The target is a bacterial HipA N-terminal subdomain 1 domain-containing protein: MRIGNKLEVIYKGNIKAGELWVDDDGYHFEYDDAFIEDVTTRPISVNMSKTQKSYHSKELFHYFKSILSEGENREQICKALSIDPSDDWSLLALTCQYDTIGAITVKNIEHGTV

The starting binder is an antibody Fv, with heavy (HC) and light (LC) chains each numbered sequentially: VH: EVQLLESGGGLVRPGGSLRLSCAASEFTFVLYAMVWVRQAPGKGLEWVSAINAYNLKTYYADSVKSRFTISRDNSKNTLYLQMNSLRAEDTAVYYCARQKGLGSTALDLWGRGTLVTVSS VL: QSVLTQPPSVSAAPGQKVAVSCSGSSSNIGDGTVSWYQQLPGTAPKLLIYDNNKRASGIPDRFSGSKSGTSATLGITGLQTGDEADYYCGTWDFDINEQVFGGGTRLTVL

Backbone model:
Amino acid sequence: MRIGNKLEVIYKGNIKAGELWVDDDGYHFEYDDAFIEDVTTRPISVNMSKTQKSYHSKELFHYFKSILSEGENREQICKALSIDPSDDWSLLALTCQYDTIGAITVKNIEHGTV
Amino acid sequence: EVQLLESGGGLVRPGGSLRLSCAASEFTFVLYAMVWVRQAPGKGLEWVSAINAYNLKTYYADSVKSRFTISRDNSKNTLYLQMNSLRAEDTAVYYCARQKGLGSTALDLWGRGTLVTVSS
Amino acid sequence: QSVLTQPPSVSAAPGQKVAVSCSGSSSNIGDGTVSWYQQLPGTAPKLLIYDNNKRASGIPDRFSGSKSGTSATLGITGLQTGDEADYYCGTWDFDINEQVFGGGTRLTVL
Repeated sequence: MRIGNKLEVIYKGNIKAGELWVDDDGYHFEYDDAFIEDVTTRPISVNMSKTQKSYHSKELFHYFKSILSEGENREQICKALSIDPSDDWSLLALTCQYDTIGAITVKNIEHGTV
Repeated sequence: EVQLLESGGGLVRPGGSLRLSCAASEFTFVLYAMVWVRQAPGKGLEWVSAINAYNLKTYYADSVKSRFTISRDNSKNTLYLQMNSLRAEDTAVYYCARQKGLGSTALDLWGRGTLVTVSS
Repeated sequence: QSVLTQPPSVSAAPGQKVAVSCSGSSSNIGDGTVSWYQQLPGTAPKLLIYDNNKRASGIPDRFSGSKSGTSATLGITGLQTGDEADYYCGTWDFDINEQVFGGGTRLTVL
């Protein structure tokens, strides 16, 4: 599977919450308009309130770092996926699509060349 | 063929303990969330516990919380359920199951189950 | 009582069709995706349908699923005597953070 620079963030298994991406300027997150306007949905993190649509950071946002595997488990997973254990983005993109327990998940979007 | 095989069931008195094991084969165990589901004789399915693949977060049904502990050993491709302070209502066939993943909580692979009987 | 409600039994003749209903709430069927399981007598459950309407590998197309609001339906056409089993719906409940199942429906093929 090709690892793109953009991931779809999913709320409760089927609702698009927003998009997370990386470029030369760092990491970006943007809430989907329908999600931010829906009073019944909670923010993806207490630190990423729905009162702000767009977020930018030079480092991967804490919530997404916190759901990544660590230690020996991380090394076993990275070996199984043939990725560098220090590569947080590839780990997030390839592994979080298999995690289905919890309210927030991540979907890898393969973007074709235009 | 992909398989899940439970073991460790048996007869135990109330207040006793058992440890269930589930051996996985023919798939990459470390990538999948794993689940225990039980079924009392003549009754329906009851979800018991789950463990996430990546951050190892654990979840428990209220009926077993604090008494049961789910764990996994990825080097042995094995899922465990430590059951303490067993009660008569814990009597059931215990199934090991794999979550499908990719946004789905469906259980796409099941073991044959192991019987736990809690009786004086 | 099970969190999801299913009729205790349904029956139909060979070759006919049957529907099995599953009722829940906004926190489970409403927000989540529904799966269906077949349990033949004396065996472990087997996944039939996932993500509301997708058939698991090896499941014939006479099995179908659908979801509307907080309810889901398993459809079985061309009934065979080998379809006699217990059928369970399941989904994740986002309020209690547990997988929840229906109480099961016994299908009899007469």

Every structure and effect on binding here is a computed guess, presumably reasonable, rather than a measurement.

## HC Y59->R

What does HC Y59->R do to binding? The predicted effect is neutral. This CDR-H2 change trades an aromatic ring for a positive charge, but neither version docks reliably enough to interpret. The starting design remains the parent, the best design so far, on which the next variant is built.

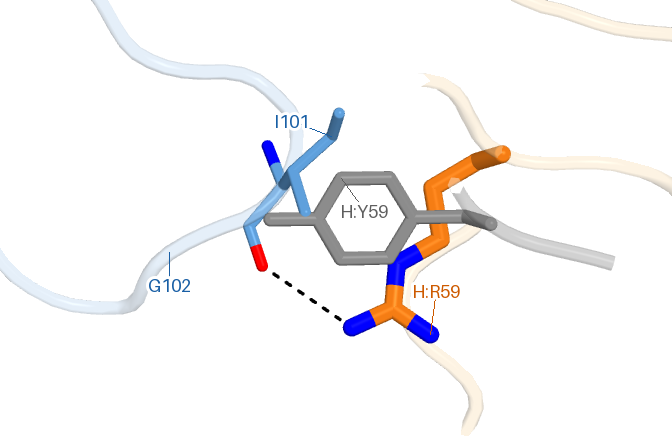
HC Y59->R near target I101 and G102, with the old side chain gray, the new one orange and target residues blue. Dashes in these pictures mark polar contacts in a single prediction; only those that persist from model to model count as bonds in the text.

## HC S104->N and LC D31->W

How does a variant with HC S104->N and LC D31->W stack up against the parent? It is predicted to fall behind. CDR-H3 gains an amide, and CDR-L1 swaps an acid for a bulky ring. With both placements uncertain, contacts cannot explain the decline. We keep the parent.

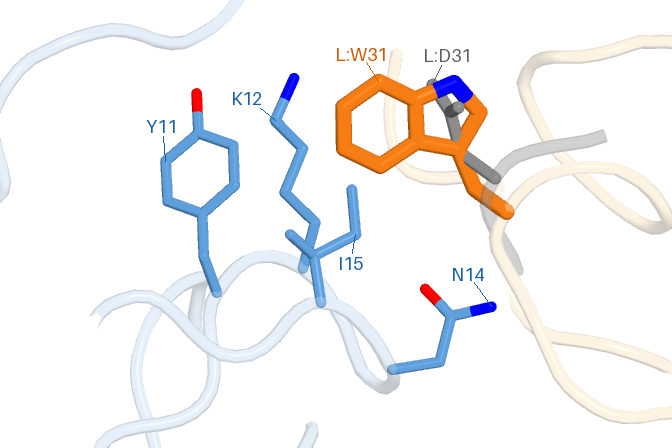
LC D31->W near target Y11, K12, N14 and I15.

## HC G101->L and LC F94->P

Would HC G101->L with LC F94->P make a stronger or weaker binder? Weaker, by prediction. Losing glycine in CDR-H3 and adding proline in CDR-L3 both restrict the backbone, though without a credible docking we cannot tell whether that matters. Neither change stays.

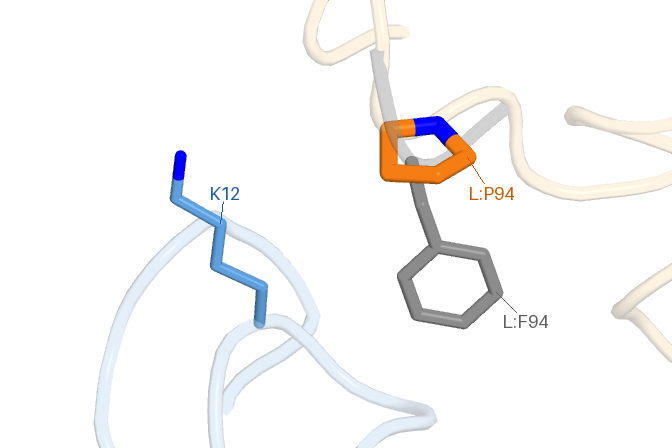
LC F94->P near target K12, with the old binder laid onto the new pose.

## HC V30->L

Is HC V30->L a downgrade? No, it is a predicted upgrade, and becomes the parent. The antibody now settles into a definite position, with this CDR-H1 leucine resting against target helix residues I77 and A80. Leucine extends one carbon farther than valine, which plausibly lets it reach that hydrophobic patch.

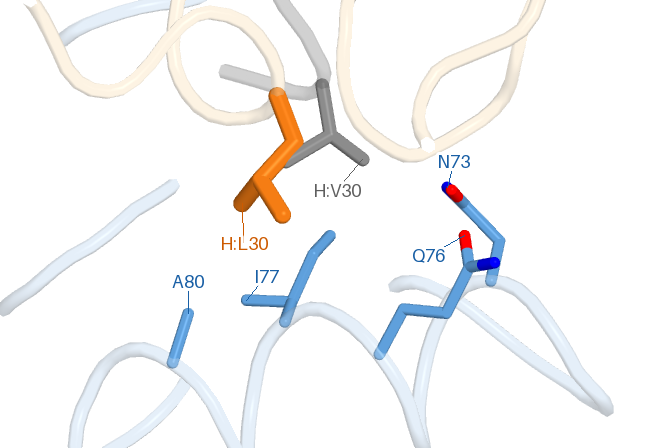
HC V30->L near target N73, Q76, I77 and A80.

## HC Y32->M

Would HC Y32->M hurt binding? No, little effect is expected. Both side chains lie against target Y98, suggesting this CDR-H1 contact does not require a ring. HC Y54 also gains a backbone hydrogen bond to target S69, without evident benefit. The parent stands.

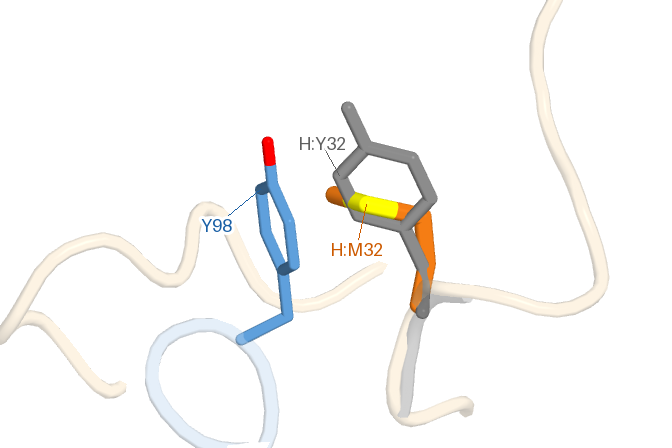
HC Y32->M beside target Y98.

## HC L30->T

Consider HC L30->T: does it raise, lower or preserve binding? It lowers predicted binding sharply. Where leucine meets target I77 and A80, threonine leaves the whole docking uncertain. Like the original valine, it is short and branches near the backbone, so reach may matter as well as hydrophobicity. Leucine stays.

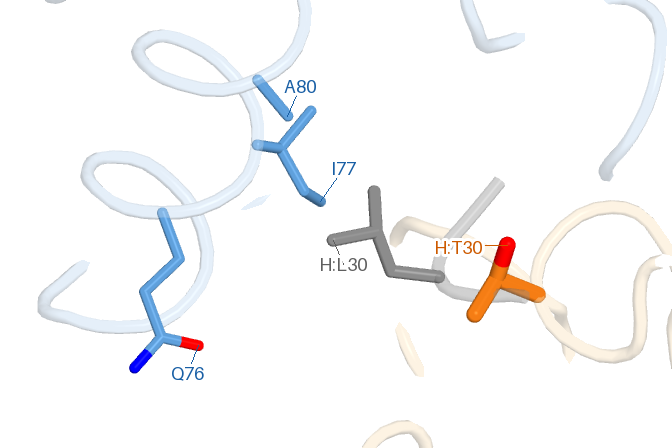
HC L30->T near target Q76, I77 and A80.

## HC S104->R

What is the effect of HC S104->R? The prediction is strongly unfavourable. In the parent, this CDR-H3 serine makes a backbone hydrogen bond to target T100; with arginine, no dependable complex emerges. The long, charged side chain may be hard to accommodate in this parent, but no contacts confirm that. We keep serine.

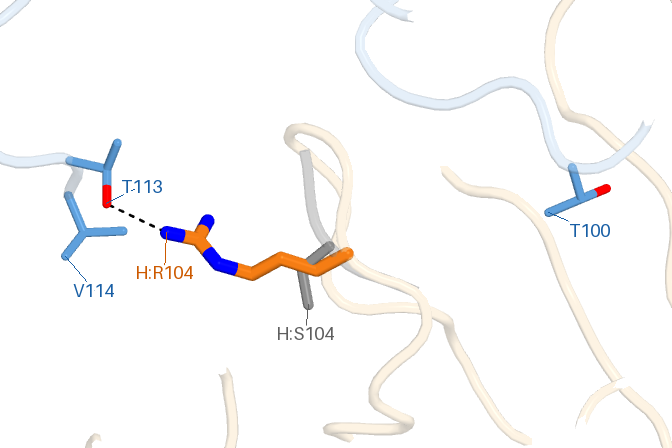
HC S104->R with target T100, T113 and V114.

## HC Y54->L and LC F94->Y

How does HC Y54->L with LC F94->Y compare with the parent? It is far ahead in predicted binding, and both changes carry forward.

In CDR-H2, HC L54 keeps tyrosine's backbone hydrogen bonds to target N73 and D99 and its packing against T95, C96 and D99, while trading I67 and L68 for S69. LC Y94 still touches target K12, adds A103, and hydrogen bonds to the backbone of K12 and G13, presumably through its new hydroxyl. HC N52 and HC N55 also gain bonds to the target backbone. Either change, or both, could drive the improvement.

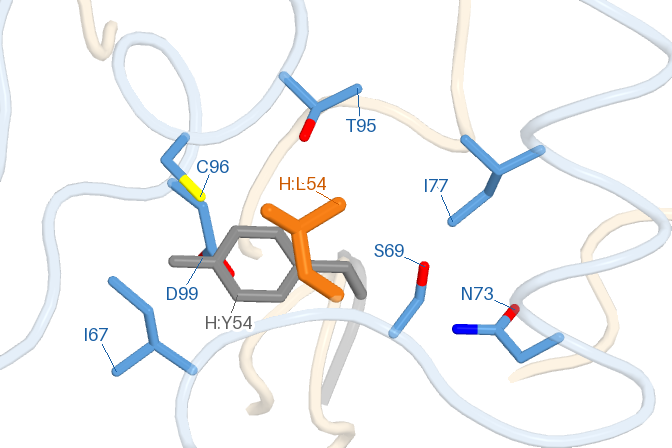
HC Y54->L among target I67, S69, N73, T95, C96 and D99.

## HC L54->F and LC Y94->L

Is the binder stronger or weaker with HC L54->F and LC Y94->L? Much weaker, as modelled. HC F54 reaches target I77 and Y98, but both it and HC A53 lose backbone hydrogen bonds to target D99. LC L94 still touches target K12 but gives up A103 and the bonds to the K12 and G13 backbone. New packing apparently cannot repay those losses, although the blame cannot be divided. Both changes are dropped.

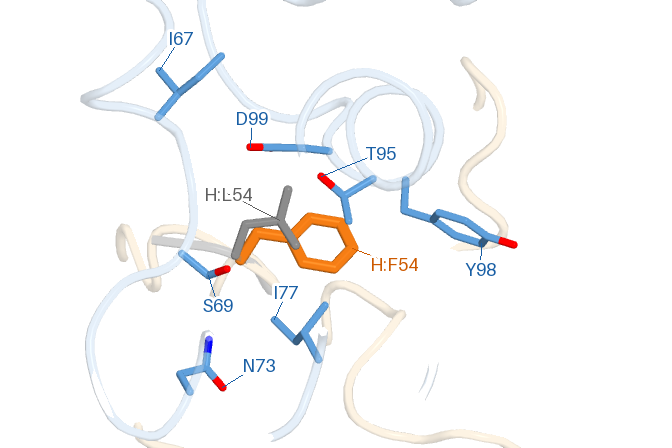
HC L54->F among target N73, I77, T95, Y98 and D99.

## HC L54->M and HC G101->Y

Should HC L54->M with HC G101->Y count as a downgrade? No, it is a computed upgrade and our new parent. HC M54 trades target S69 and C96 for I77 and Y98, as phenylalanine does, yet keeps its backbone bonds to both N73 and D99, perhaps because it is flexible. HC Y101 lies against target Q97 and Y98, which glycine only grazes. HC L31 also shifts from target T95 to L81. Better surface coverage may explain the gain, but the credit belongs to the pair.

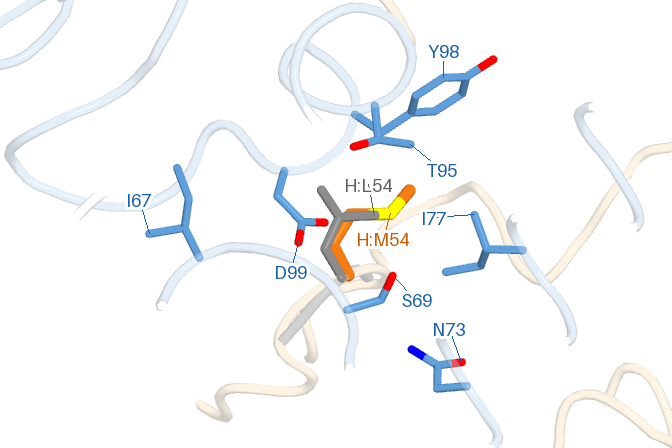
HC L54->M among target S69, N73, I77, T95, Y98 and D99.

## HC N52->H

Would HC N52->H loosen the antibody's grip? No, the prediction barely moves. In CDR-H2, asparagine simply touches target D99, while histidine hydrogen bonds to D99 and the I101 backbone and contacts both residues. However, HC M54 loses target Y98, and HC N55 exchanges a bond to target D99 for one to S66. The gains and losses may cancel, and the parent stays.

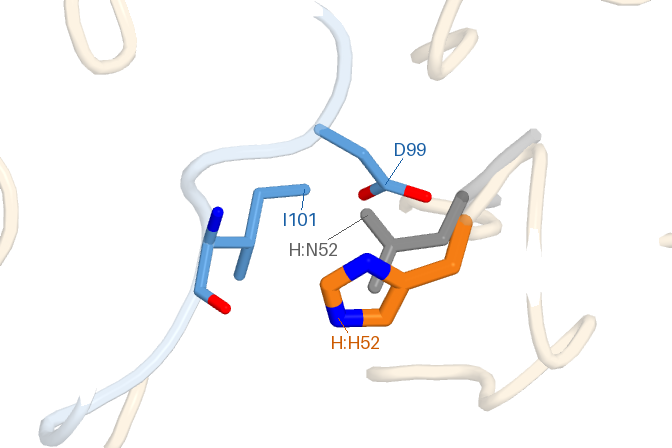
HC N52->H beside target D99 and I101.

## HC L56->G and HC Y101->G

Take HC L56->G with HC Y101->G: does binding rise, fall or hold? It is predicted to fall. HC position 56 loses its contact with target N73, and HC position 101 goes back to skimming target Q97 and Y98. Glycine removes packing surface and loosens loops, either of which could be costly. Neither change is kept.

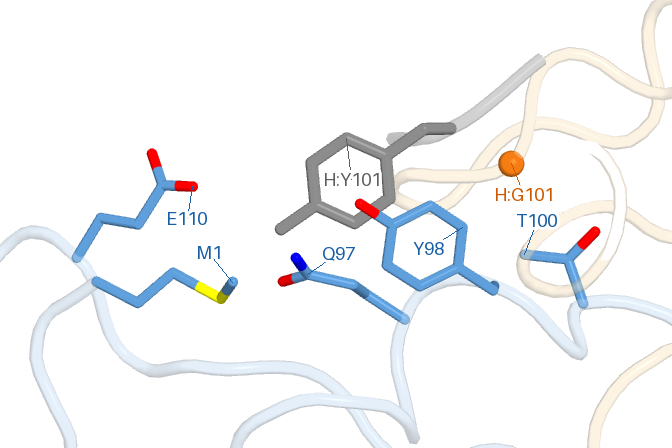
HC Y101->G near target M1, Q97, Y98 and T100.

## HC S104->R and LC D31->N

What do HC S104->R and LC D31->N do together? Their computed effect is neutral. HC R104 keeps the backbone bond to target T100 and adds a bond to the G13 backbone, but sits near the target's positively charged K107. LC N31 gives up aspartate's salt bridge with target K12 and backbone bond to N14.

Arginine alone fares very badly in an earlier parent, so its effect seems to depend on its surroundings, in a way these contacts do not explain. We retain the parent.

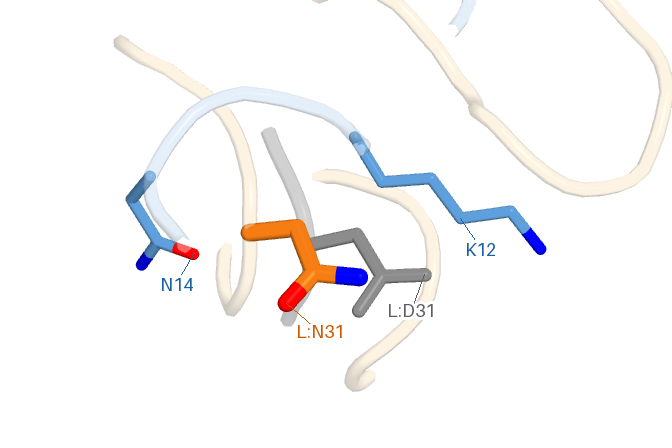
LC D31->N beside target K12 and N14.

## HC Q99->L and HC L102->H

Where does a variant with HC Q99->L and HC L102->H stand against the parent? Ahead in predicted binding, so we keep both CDR-H3 changes. HC L99 sacrifices a hydrogen bond to target T100 but stays against hydrophobic I101. HC H102 retains leucine's contact with target Q97 and adds side-chain and backbone hydrogen bonds to it; HC Y101 now bonds to that glutamine too. The pair plausibly gives each target residue a partner of matching polarity.

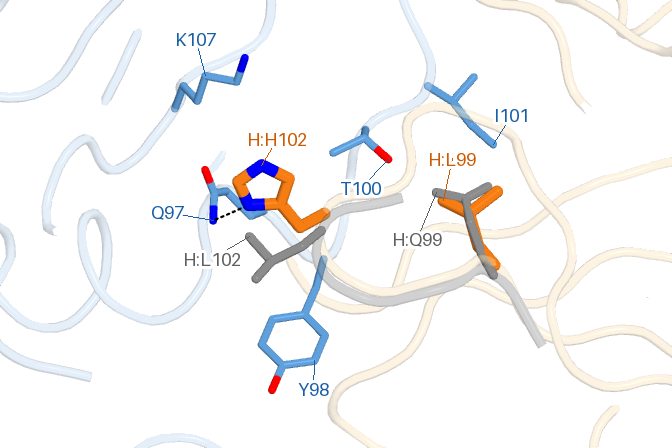
HC Q99->L and HC L102->H near target Q97, Y98, T100 and I101.

## HC L31->I and HC L56->T

Would HC L31->I with HC L56->T strengthen or weaken the binder? It is predicted to weaken it greatly. HC I31 keeps target Y98 but loses L81, while HC T56 swaps a faint touch on target N73 for packing and a hydrogen bond at I67. The antibody shifts, separating HC Y32 from target Y98 and breaking HC A53's backbone bonds to target N73 and D99. That displacement probably outweighs the new contacts, whichever change causes it. The parent stays.

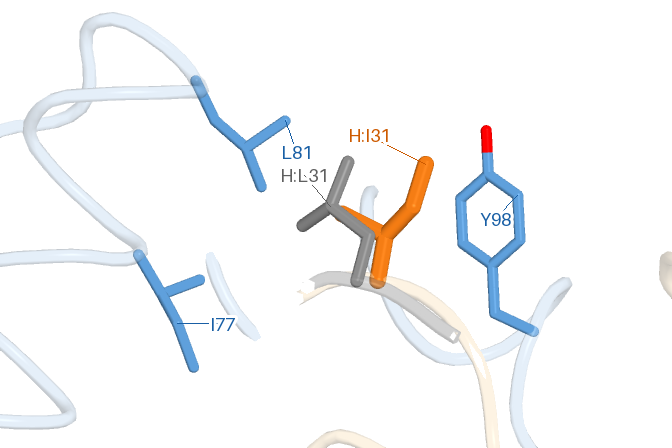
HC L31->I near target I77, L81 and Y98.

## What this target wants

The best design carries HC V30->L, HC Y54->M, HC Q99->L, HC G101->Y, HC L102->H and LC F94->Y. It has a confidently modelled interface and is predicted to bind far better than the start.

Its sequence is: VH: EVQLLESGGGLVRPGGSLRLSCAASEFTFLLYAMVWVRQAPGKGLEWVSAINAMNLKTYYADSVKSRFTISRDNSKNTLYLQMNSLRAEDTAVYYCARLKYHGSTALDLWGRGTLVTVSS VL: QSVLTQPPSVSAAPGQKVAVSCSGSSSNIGDGTVSWYQQLPGTAPKLLIYDNNKRASGIPDRFSGSKSGTSATLGITGLQTGDEADYYCGTWDYDINEQVFGGGTRLTVL

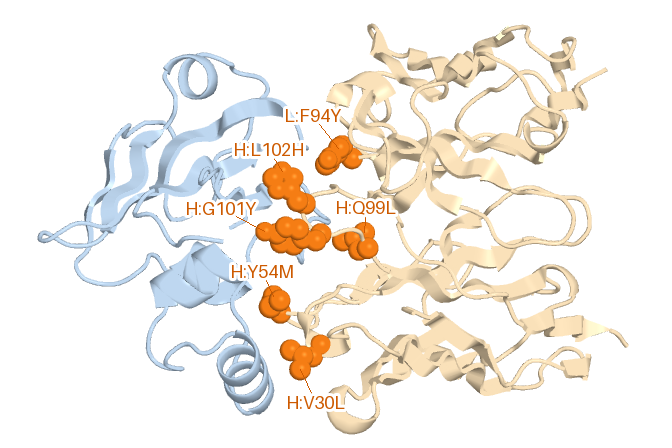
The whole final complex, with the target pale blue, the binder pale orange and changed side chains as orange spheres.

The predictions favor hydrophobic reach toward target I77 and L81, supplied by HC L30 and HC L31. Only the former is tested alone, and shorter valine and threonine both do worse there. At HC 54, the favored variants carry leucine or methionine rather than a ring, with the HC 53 and 54 backbone bonded to target N73 and D99.

In CDR-H3, they favor nonpolar HC L99 against target I101, and residues that both pack and hydrogen bond, HC Y101 and HC H102, around target Q97. LC Y94 offers a ring and hydroxyl near target K12 and G13. These preferences come from paired changes, so individual contributions remain uncertain.

The predictions argue against stripping contact side chains down to glycine, and against buying new contacts at the expense of CDR-H2's backbone bonds. At HC 104, small serine is the safer choice, since variants with arginine are at best level with their parent.